Designing a Small Binder for a MarR-Family Regulator

The target is a DNA-binding transcriptional regulator of the MarR family, from Actinomycetes. Each reported effect rests on how a structure prediction model scores the interface, so structures and outcomes alike are computed, not measured.

Target sequence: MAETDELVDALAQLSFAVVAALTEVAGRYDMSVVQVRLLGVLRDREPSMSTLGRHLGLDKSSVSGLVDRAQRRGLITRTPSPTDRRSSYVSMTDTGQALATRIAAEFATSIEALTEGLSPDERRLLTTLATRIVSADVH

The binder has 82 residues. Starting sequence: MERLFPSAKAFREGNELILILRSEDGELVFRFPVRSARDVFFAFLYIKKFFDRNDELAGSGEAYRELYKGFMNIYREVKREE

How does this starting design sit? Two binder helices do most of the work. From the first, F41 and F44 lie against a greasy patch of the target formed by A12, F16 and V19, while D52 forms a salt bridge with the target's R37. K48 sits close to that same arginine, like charge near like. From the second helix, Y68, F71, M72 and Y75 reach the same patch, Y75 also hydrogen-bonds to D9, and R65 pairs with E24. Between the helices, the binder's D55 and E56 both form salt bridges with the target's R69.

1. Problem: The first step makes three substitutions, E2D, K48N and A58I. E2 has no lasting contact, K48 lies near the target's R37, and A58, in a short strand, only brushes S32. What follows from removing the lysine's charge and enlarging residue 58? Solution: The trio is predicted to be beneficial, and D2, N48 and I58 enter the parent sequence. N48 now lightly meets V19, D2 and I58 make no lasting contact, and M72 gains Q13. Relief of the repulsion between K48 and R37 is a plausible reason, though the three changes are not separated.

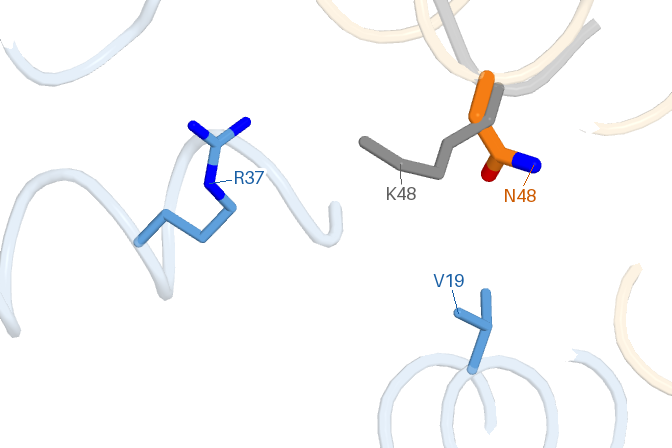
K48N, with the old side chain in gray, the new one in orange and the target's V19 and R37 in blue. Only one of the repeated predictions is pictured each time, with dashes for its possible hydrogen bonds; some don't hold up in repeat predictions, and the text doesn't count them.

2. Problem: Now the second helix loses bulk through G61A and Y64A. G61 grazes T23 and G27, and Y64, for all its size, only grazes T23. Can an alanine do more than a tyrosine here? Solution: The pair comes out ahead in the prediction, so A61 and A64 are carried forward. A61 rests on E24, and A64 on T23 and E24. D55 gains backbone hydrogen bonds to S32 and Q35 while giving up V34. Small side chains may let the helix lie closer to the target.

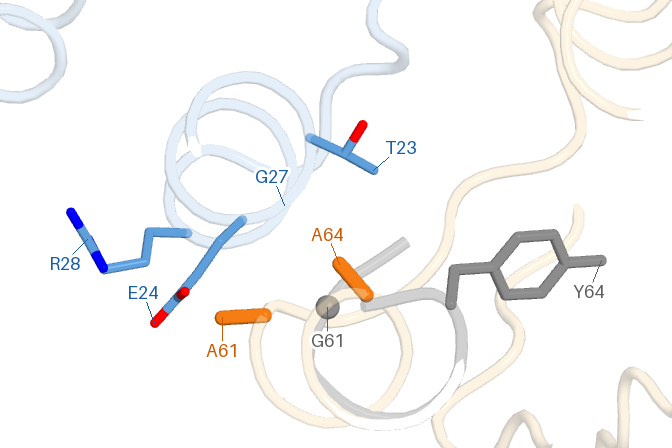
G61A and Y64A beside the target's T23, E24, G27 and R28.

3. Problem: Consider three aromatic residues at once: F44V, F51W and F71Y. F44 covers S15, F16 and V19, whereas F51 and F71 make only slight contact, with V34 and F16 respectively. How much does the phenylalanine shape matter? Solution: This step is predicted to be strongly deleterious, and the parent sequence stands. V44 keeps F16 but loses S15 and V19, W51 changes little, and Y71 has no lasting contact. Y68 also shifts from V19 and T23 towards F16 and A17. Valine is probably too small to cover the patch as F44 does, but the step cannot assign the blame.

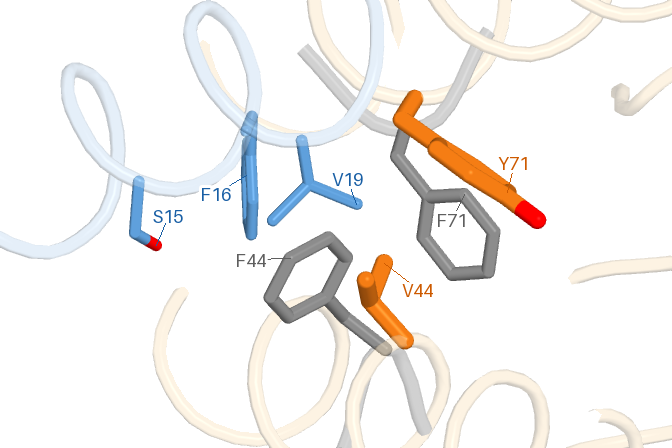
F44V and F71Y near the target's S15, F16 and V19.

4. Problem: Next come K49I, D52E and F71H. K49 hydrogen-bonds to the backbone of G57, D52 holds R37 and touches V34, and F71 just reaches F16. Which of these contacts can be spared? Solution: The combination is expected to reduce affinity greatly, and none of it is kept. E52 preserves both of D52's contacts, so the visible losses lie elsewhere: I49 and H71 hold nothing lasting, and F44 lets go of S15. Isoleucine's side chain cannot form a hydrogen bond, which may explain part of the drop.

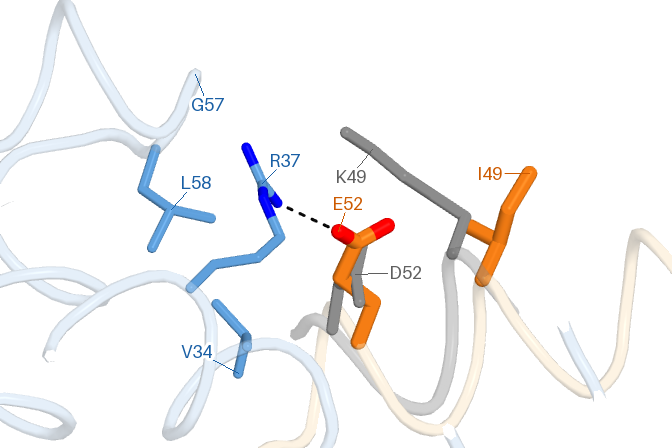
K49I and D52E with the target's V34, R37, G57 and L58.

5. Problem: What if the second helix turns more polar, through A64T, F71S and Y75S? A64 touches T23 and E24, and F71 grazes F16. Y75 hydrogen-bonds to D9 and also lies against A12, Q13 and F16. Solution: The variant falls far behind in the prediction, and the parent sequence is unchanged. Its modelled placement on the target is too uncertain for new contacts to be read. Serine has no ring with which to cover A12 and F16, a likely but unproven share of the loss.

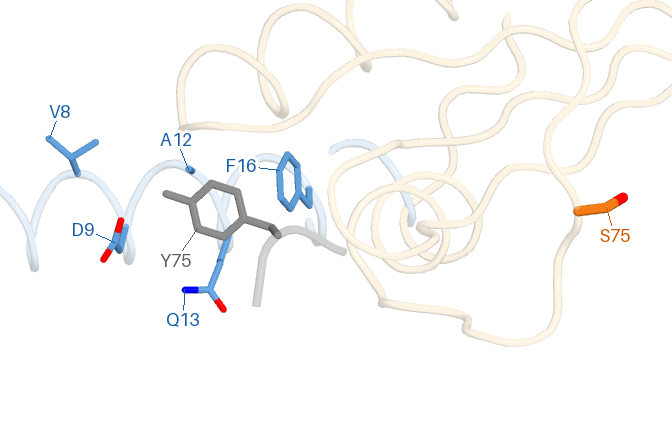
Y75S, laid onto the earlier design's pose, with the target's V8, D9, A12, Q13 and F16.

6. Problem: Would more grease help? N48L, F71L and R76F replace a residue that skims V19, one that skims F16, and an arginine hydrogen-bonded to Q13. Solution: The set is predicted to bind much more weakly and is dropped. L48 does settle on V19, and L71 still skims F16, but F76 only skims Q13, and M72 trades Q13 for A17. Phenylalanine's side chain cannot replace the arginine's hydrogen bond, so a polar neighbor may be left unsatisfied.

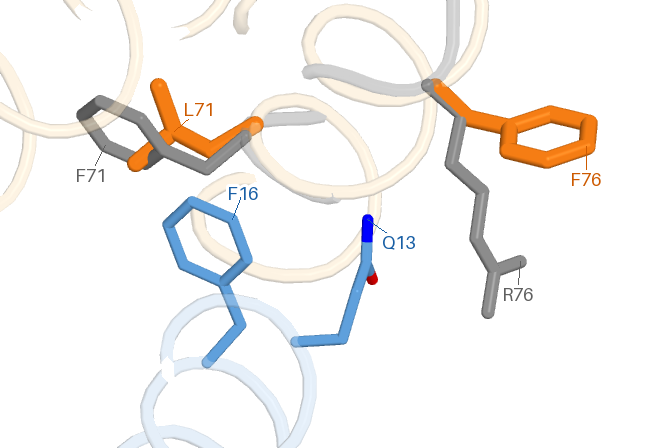
F71L and R76F near the target's Q13 and F16.

7. Problem: The region joining the helices now changes, through D52H, E56D and G59L. D52 has its salt bridge with R37 and lies on V34, E56 has a salt bridge with R69, and G59 brushes G27. Is giving up charge a mistake? Solution: The three together are expected to enhance affinity, and H52, D56 and L59 join the parent sequence. H52 touches V34 and L58 and hydrogen-bonds to R37 and to the backbone of L56. D56 stays against R69 without the salt bridge, L59 covers T23, and I58 gains S32. Histidine can offer both ring surface and hydrogen bonds, which perhaps suits this mixed site.

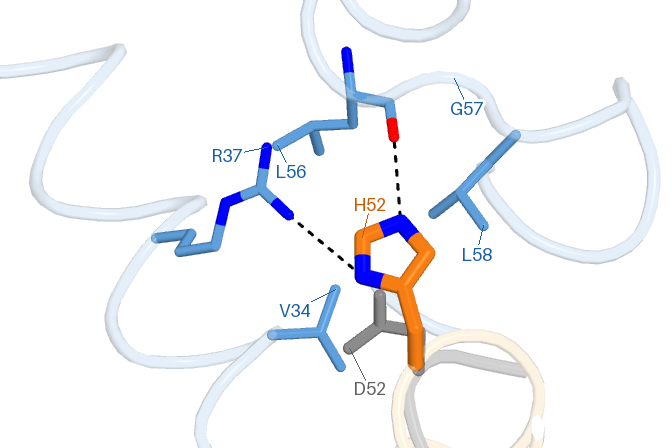
D52H among the target's V34, R37, L56, G57 and L58.

8. Problem: F51R, H52V and I58F test the same region. F51 skims V34, H52 has the contacts just described, and I58 rests on D30, M31 and S32. Can plain hydrophobic bulk take over? Solution: The variant is predicted to be strongly deleterious, so the parent sequence keeps all three residues. F58 retains its neighbors and adds Q35, and R51 grazes T23 and V33. V52, however, only grazes V34, R37 and L58, and D55 loses its hydrogen bonds to Q35. Valine's side chain cannot hydrogen-bond, a probable weakness beside R37.

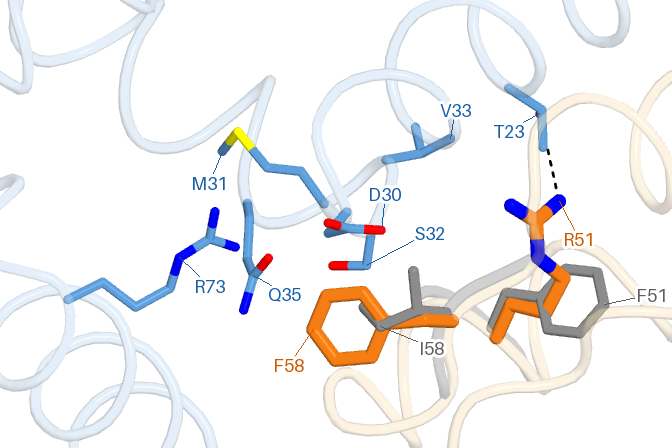
F51R and I58F with the target's T23, D30, M31, S32, V33, Q35 and R73.

9. Problem: S60A, A64E and R76Y touch three points on or near the second helix. S60 grazes G27, A64 lies on T23 and E24, and R76 hydrogen-bonds to Q13. What does a new negative charge do at 64? Solution: The trio comes out far behind in the prediction and is not kept. The binder's modelled position becomes too unsure to yield contacts. E64 would probably bring its charge near the target's E24, where like charges repel, though the other two changes may contribute.

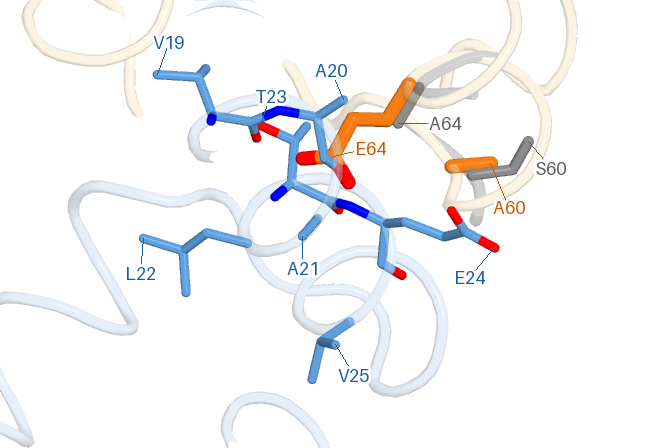
S60A and A64E, laid onto the earlier design's pose, around the target's T23 and E24.

10. Problem: L4Q, F41A and D56P are spread across the binder. L4 skims D30, F41 lies on A12 and F16, and D56 lies on R69. Which loss would be felt most? Solution: The step is expected to reduce affinity sharply, and the parent sequence remains. A41 only skims A12 and F16, while Q4 and P56 touch what their predecessors touched. R38 gains a salt bridge with D5, yet D55 loses its backbone hydrogen bonds to S32 and Q35. Alanine is likely too small to fill F41's place.

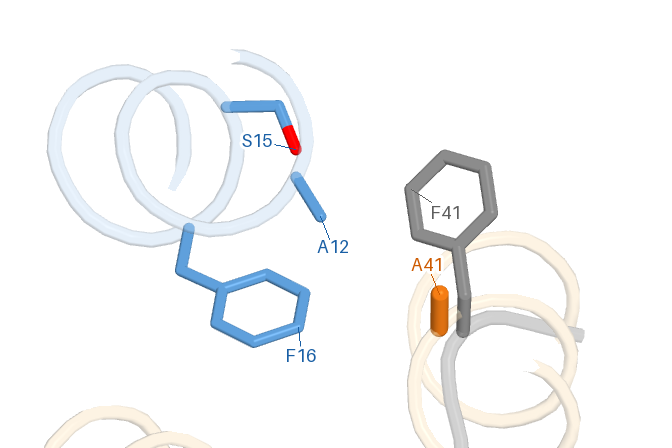
F41A against the target's A12, S15 and F16.

11. Problem: Here D2E and L4M lengthen two residues near the start of the chain, while Y68M removes a ring. D2 grazes Q35 and R69, L4 grazes D30, and Y68 covers V19, A20 and T23. Do gains at one edge pay for a change at the center? Solution: The variant is predicted to bind more weakly, and the parent sequence holds. E2 hydrogen-bonds to Q35 and meets R69, and M4 rests on D30, but M68 keeps only A20 and H52 loses its hydrogen bond to R37. Without the aromatic ring, methionine may cover this patch less well.

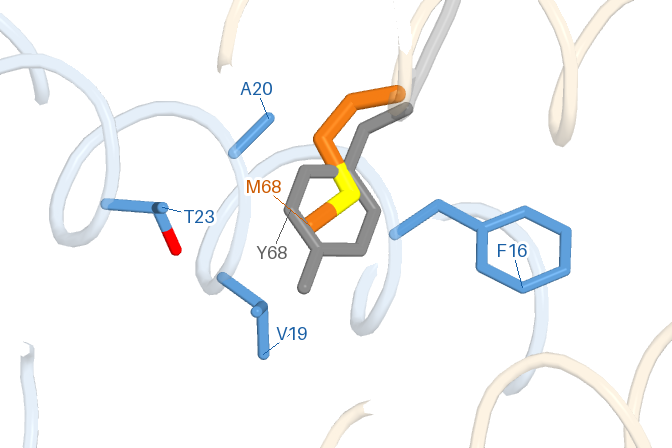
Y68M near the target's F16, V19, A20 and T23.

12. Problem: D2N removes a charge that grazes Q35 and R69, and F44Y adds a hydroxyl to the ring on S15, F16 and V19. Is a polar group tolerated in that patch? Solution: The pair is predicted to be neutral, so the parent sequence is left as it was. Y44 keeps all three neighbors and hydrogen-bonds to S15, both side chain and backbone, while N2 makes slight contacts only. The retained ring probably explains the tolerance; why the extra hydrogen bonds bring no gain, the contacts do not say.

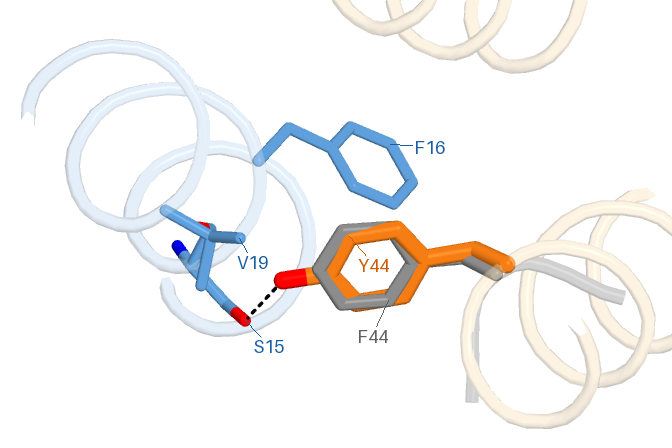
F44Y with the target's S15, F16 and V19.

13. Problem: L4R, H52M and L59H redistribute polarity. L4 skims D30, H52 combines contact with V34 and L58 with hydrogen bonds to R37 and the L56 backbone, and L59 covers T23. Is a new salt bridge worth the exchange? Solution: The set falls far behind in the prediction and is discarded. R4 does pair with D30, and H59 hydrogen-bonds to the backbone of D30. M52 touches V34, R37 and L58 but has no hydrogen bonds, H59 leaves T23, and I58 loses D30 and M31. Methionine probably supplies the surface at 52 without the polarity.

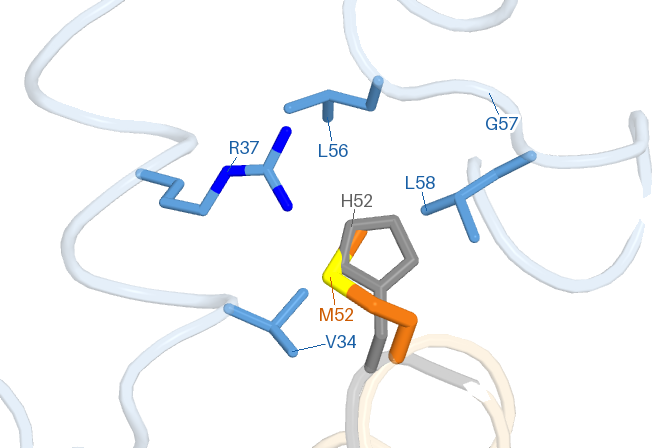
H52M among the target's V34, R37, L56, G57 and L58.

14. Problem: F44A cuts the side chain on S15, F16 and V19 down to a methyl group, and L57F enlarges a residue that only skims S32. Does the second make up for the first? Solution: Together they are predicted to be deleterious, and F44 and L57 stay. A44 reaches F16 alone, and F57 still only skims S32. The small alanine likely leaves part of the patch uncovered.

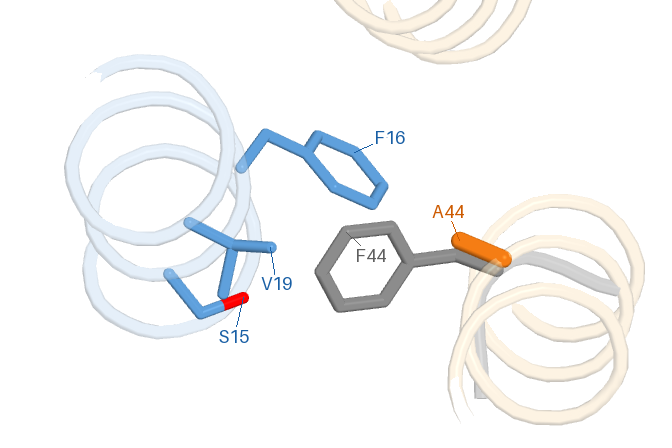
F44A with the target's S15, F16 and V19.

15. Problem: A61P and A64Y return to the two alanines, which rest on E24 and on T23 with E24. If contact is good, is more contact better? Solution: Not here: the pair is expected to reduce affinity, and both alanines remain. P61 moves to G27 and R28, and Y64 reaches T23, E24, G27 and V33, so contacts increase. D55, however, loses a hydrogen bond to Q35. Bulk at this spot may hold the helix off its preferred position.

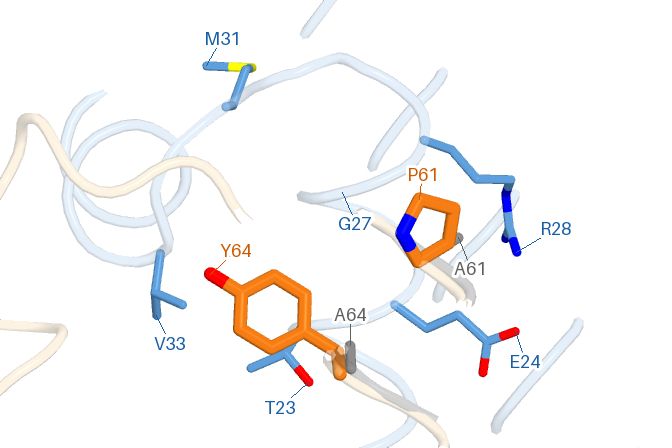
A61P and A64Y with the target's T23, E24, G27, R28, M31 and V33.

16. Problem: F44T, D55L and A61K strike three contact points. F44 covers S15, F16 and V19, and A61 lies on E24. D55 has a salt bridge with R69, hydrogen bonds to S32 and Q35, and contact with L66. Could K61 find a partner in E24? Solution: The variant is predicted to be strongly deleterious and leaves no trace in the parent sequence. No reliable placement emerges, so K61's partner stays unknown. Leucine cannot form a salt bridge with R69, one likely cost among several.

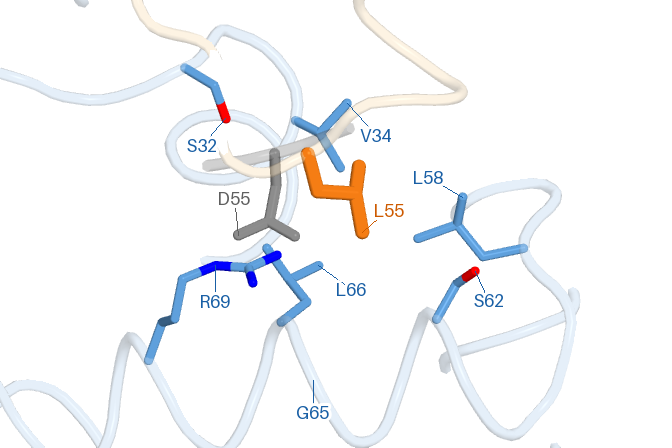
D55L with the target's S32, V34, L58, S62, G65, L66 and R69.

17. Problem: S60H enlarges a residue that grazes G27, and Y75N keeps polarity but removes the ring that sits on D9, A12, Q13 and F16. Is polarity at 75 enough? Solution: The pair is expected to bind far more weakly, and Y75 stays. H60 still only grazes G27, N75 retains F16 alone, and both M72 and R76 lose Q13. Asparagine probably offers too little surface here.

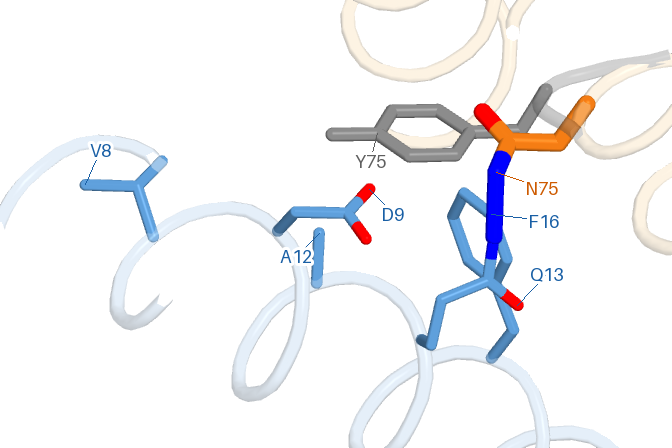
Y75N with the target's V8, D9, A12, Q13 and F16.

18. Problem: The reverse test at 75 is Y75L, greasy but not polar, made together with N48E, where N48 skims V19. Is grease enough? Solution: The variant comes out behind in the prediction, so the parent sequence is final. E48 settles on V19, and L75 keeps Q13 and F16 but loses A12 and D9, including the hydrogen bond. R76 also loses its hydrogen bond to Q13. Leucine cannot supply tyrosine's hydroxyl, a plausible part of the loss.

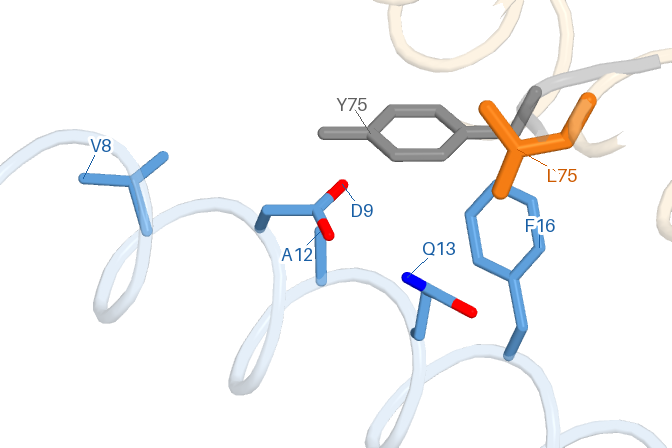
Y75L with the target's V8, D9, A12, Q13 and F16.

The best design overall is therefore the one reached at step 7, carrying E2D, K48N, D52H, E56D, A58I, G59L, G61A and Y64A. It is predicted to be far better than the start, with a confidently modelled interface.

Final sequence: MDRLFPSAKAFREGNELILILRSEDGELVFRFPVRSARDVFFAFLYINKFFHRNDDLILSAEAARELYKGFMNIYREVKREE

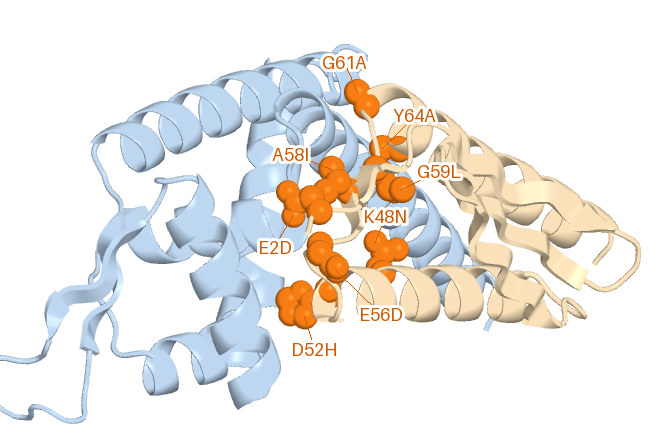
The whole final complex, with the target in pale blue, the binder in pale orange and the side chains that differ from the start as orange spheres.

What does this target want from a binder? Since substitutions always came in groups, each lesson is a leaning of the predictions, not a proof.

For the greasy patch around A12, F16 and V19, the predictions favor large aromatic side chains at 41, 44, 68 and 75. Position 44 is the best explored: tyrosine is tolerated, while valine, alanine and threonine all appear in weaker variants. At 75, a ring with a hydroxyl is favored, since serine, asparagine and leucine each occur in losing sets. F71 is puzzling: every set that replaces it fares badly, yet it hardly meets the target.

Facing T23 and E24, small residues are favored at 61 and 64, and bulk or negative charge at 64 is best avoided. R65 pairs with E24 and K79 with D9; neither was varied, but both match charge with charge. R76 seems worth keeping for its hydrogen bond to Q13.

Near V34, R37 and L58, position 52 favors histidine, which joins surface to hydrogen bonding; valine and methionine lose the latter. An acid at 55 suits R69, and the hydrophobic I58 and L59 suit the stretch from T23 to S32. Above all, the predictions warn against counting contacts alone: a new salt bridge or a larger side chain at one point does not make up for losses elsewhere.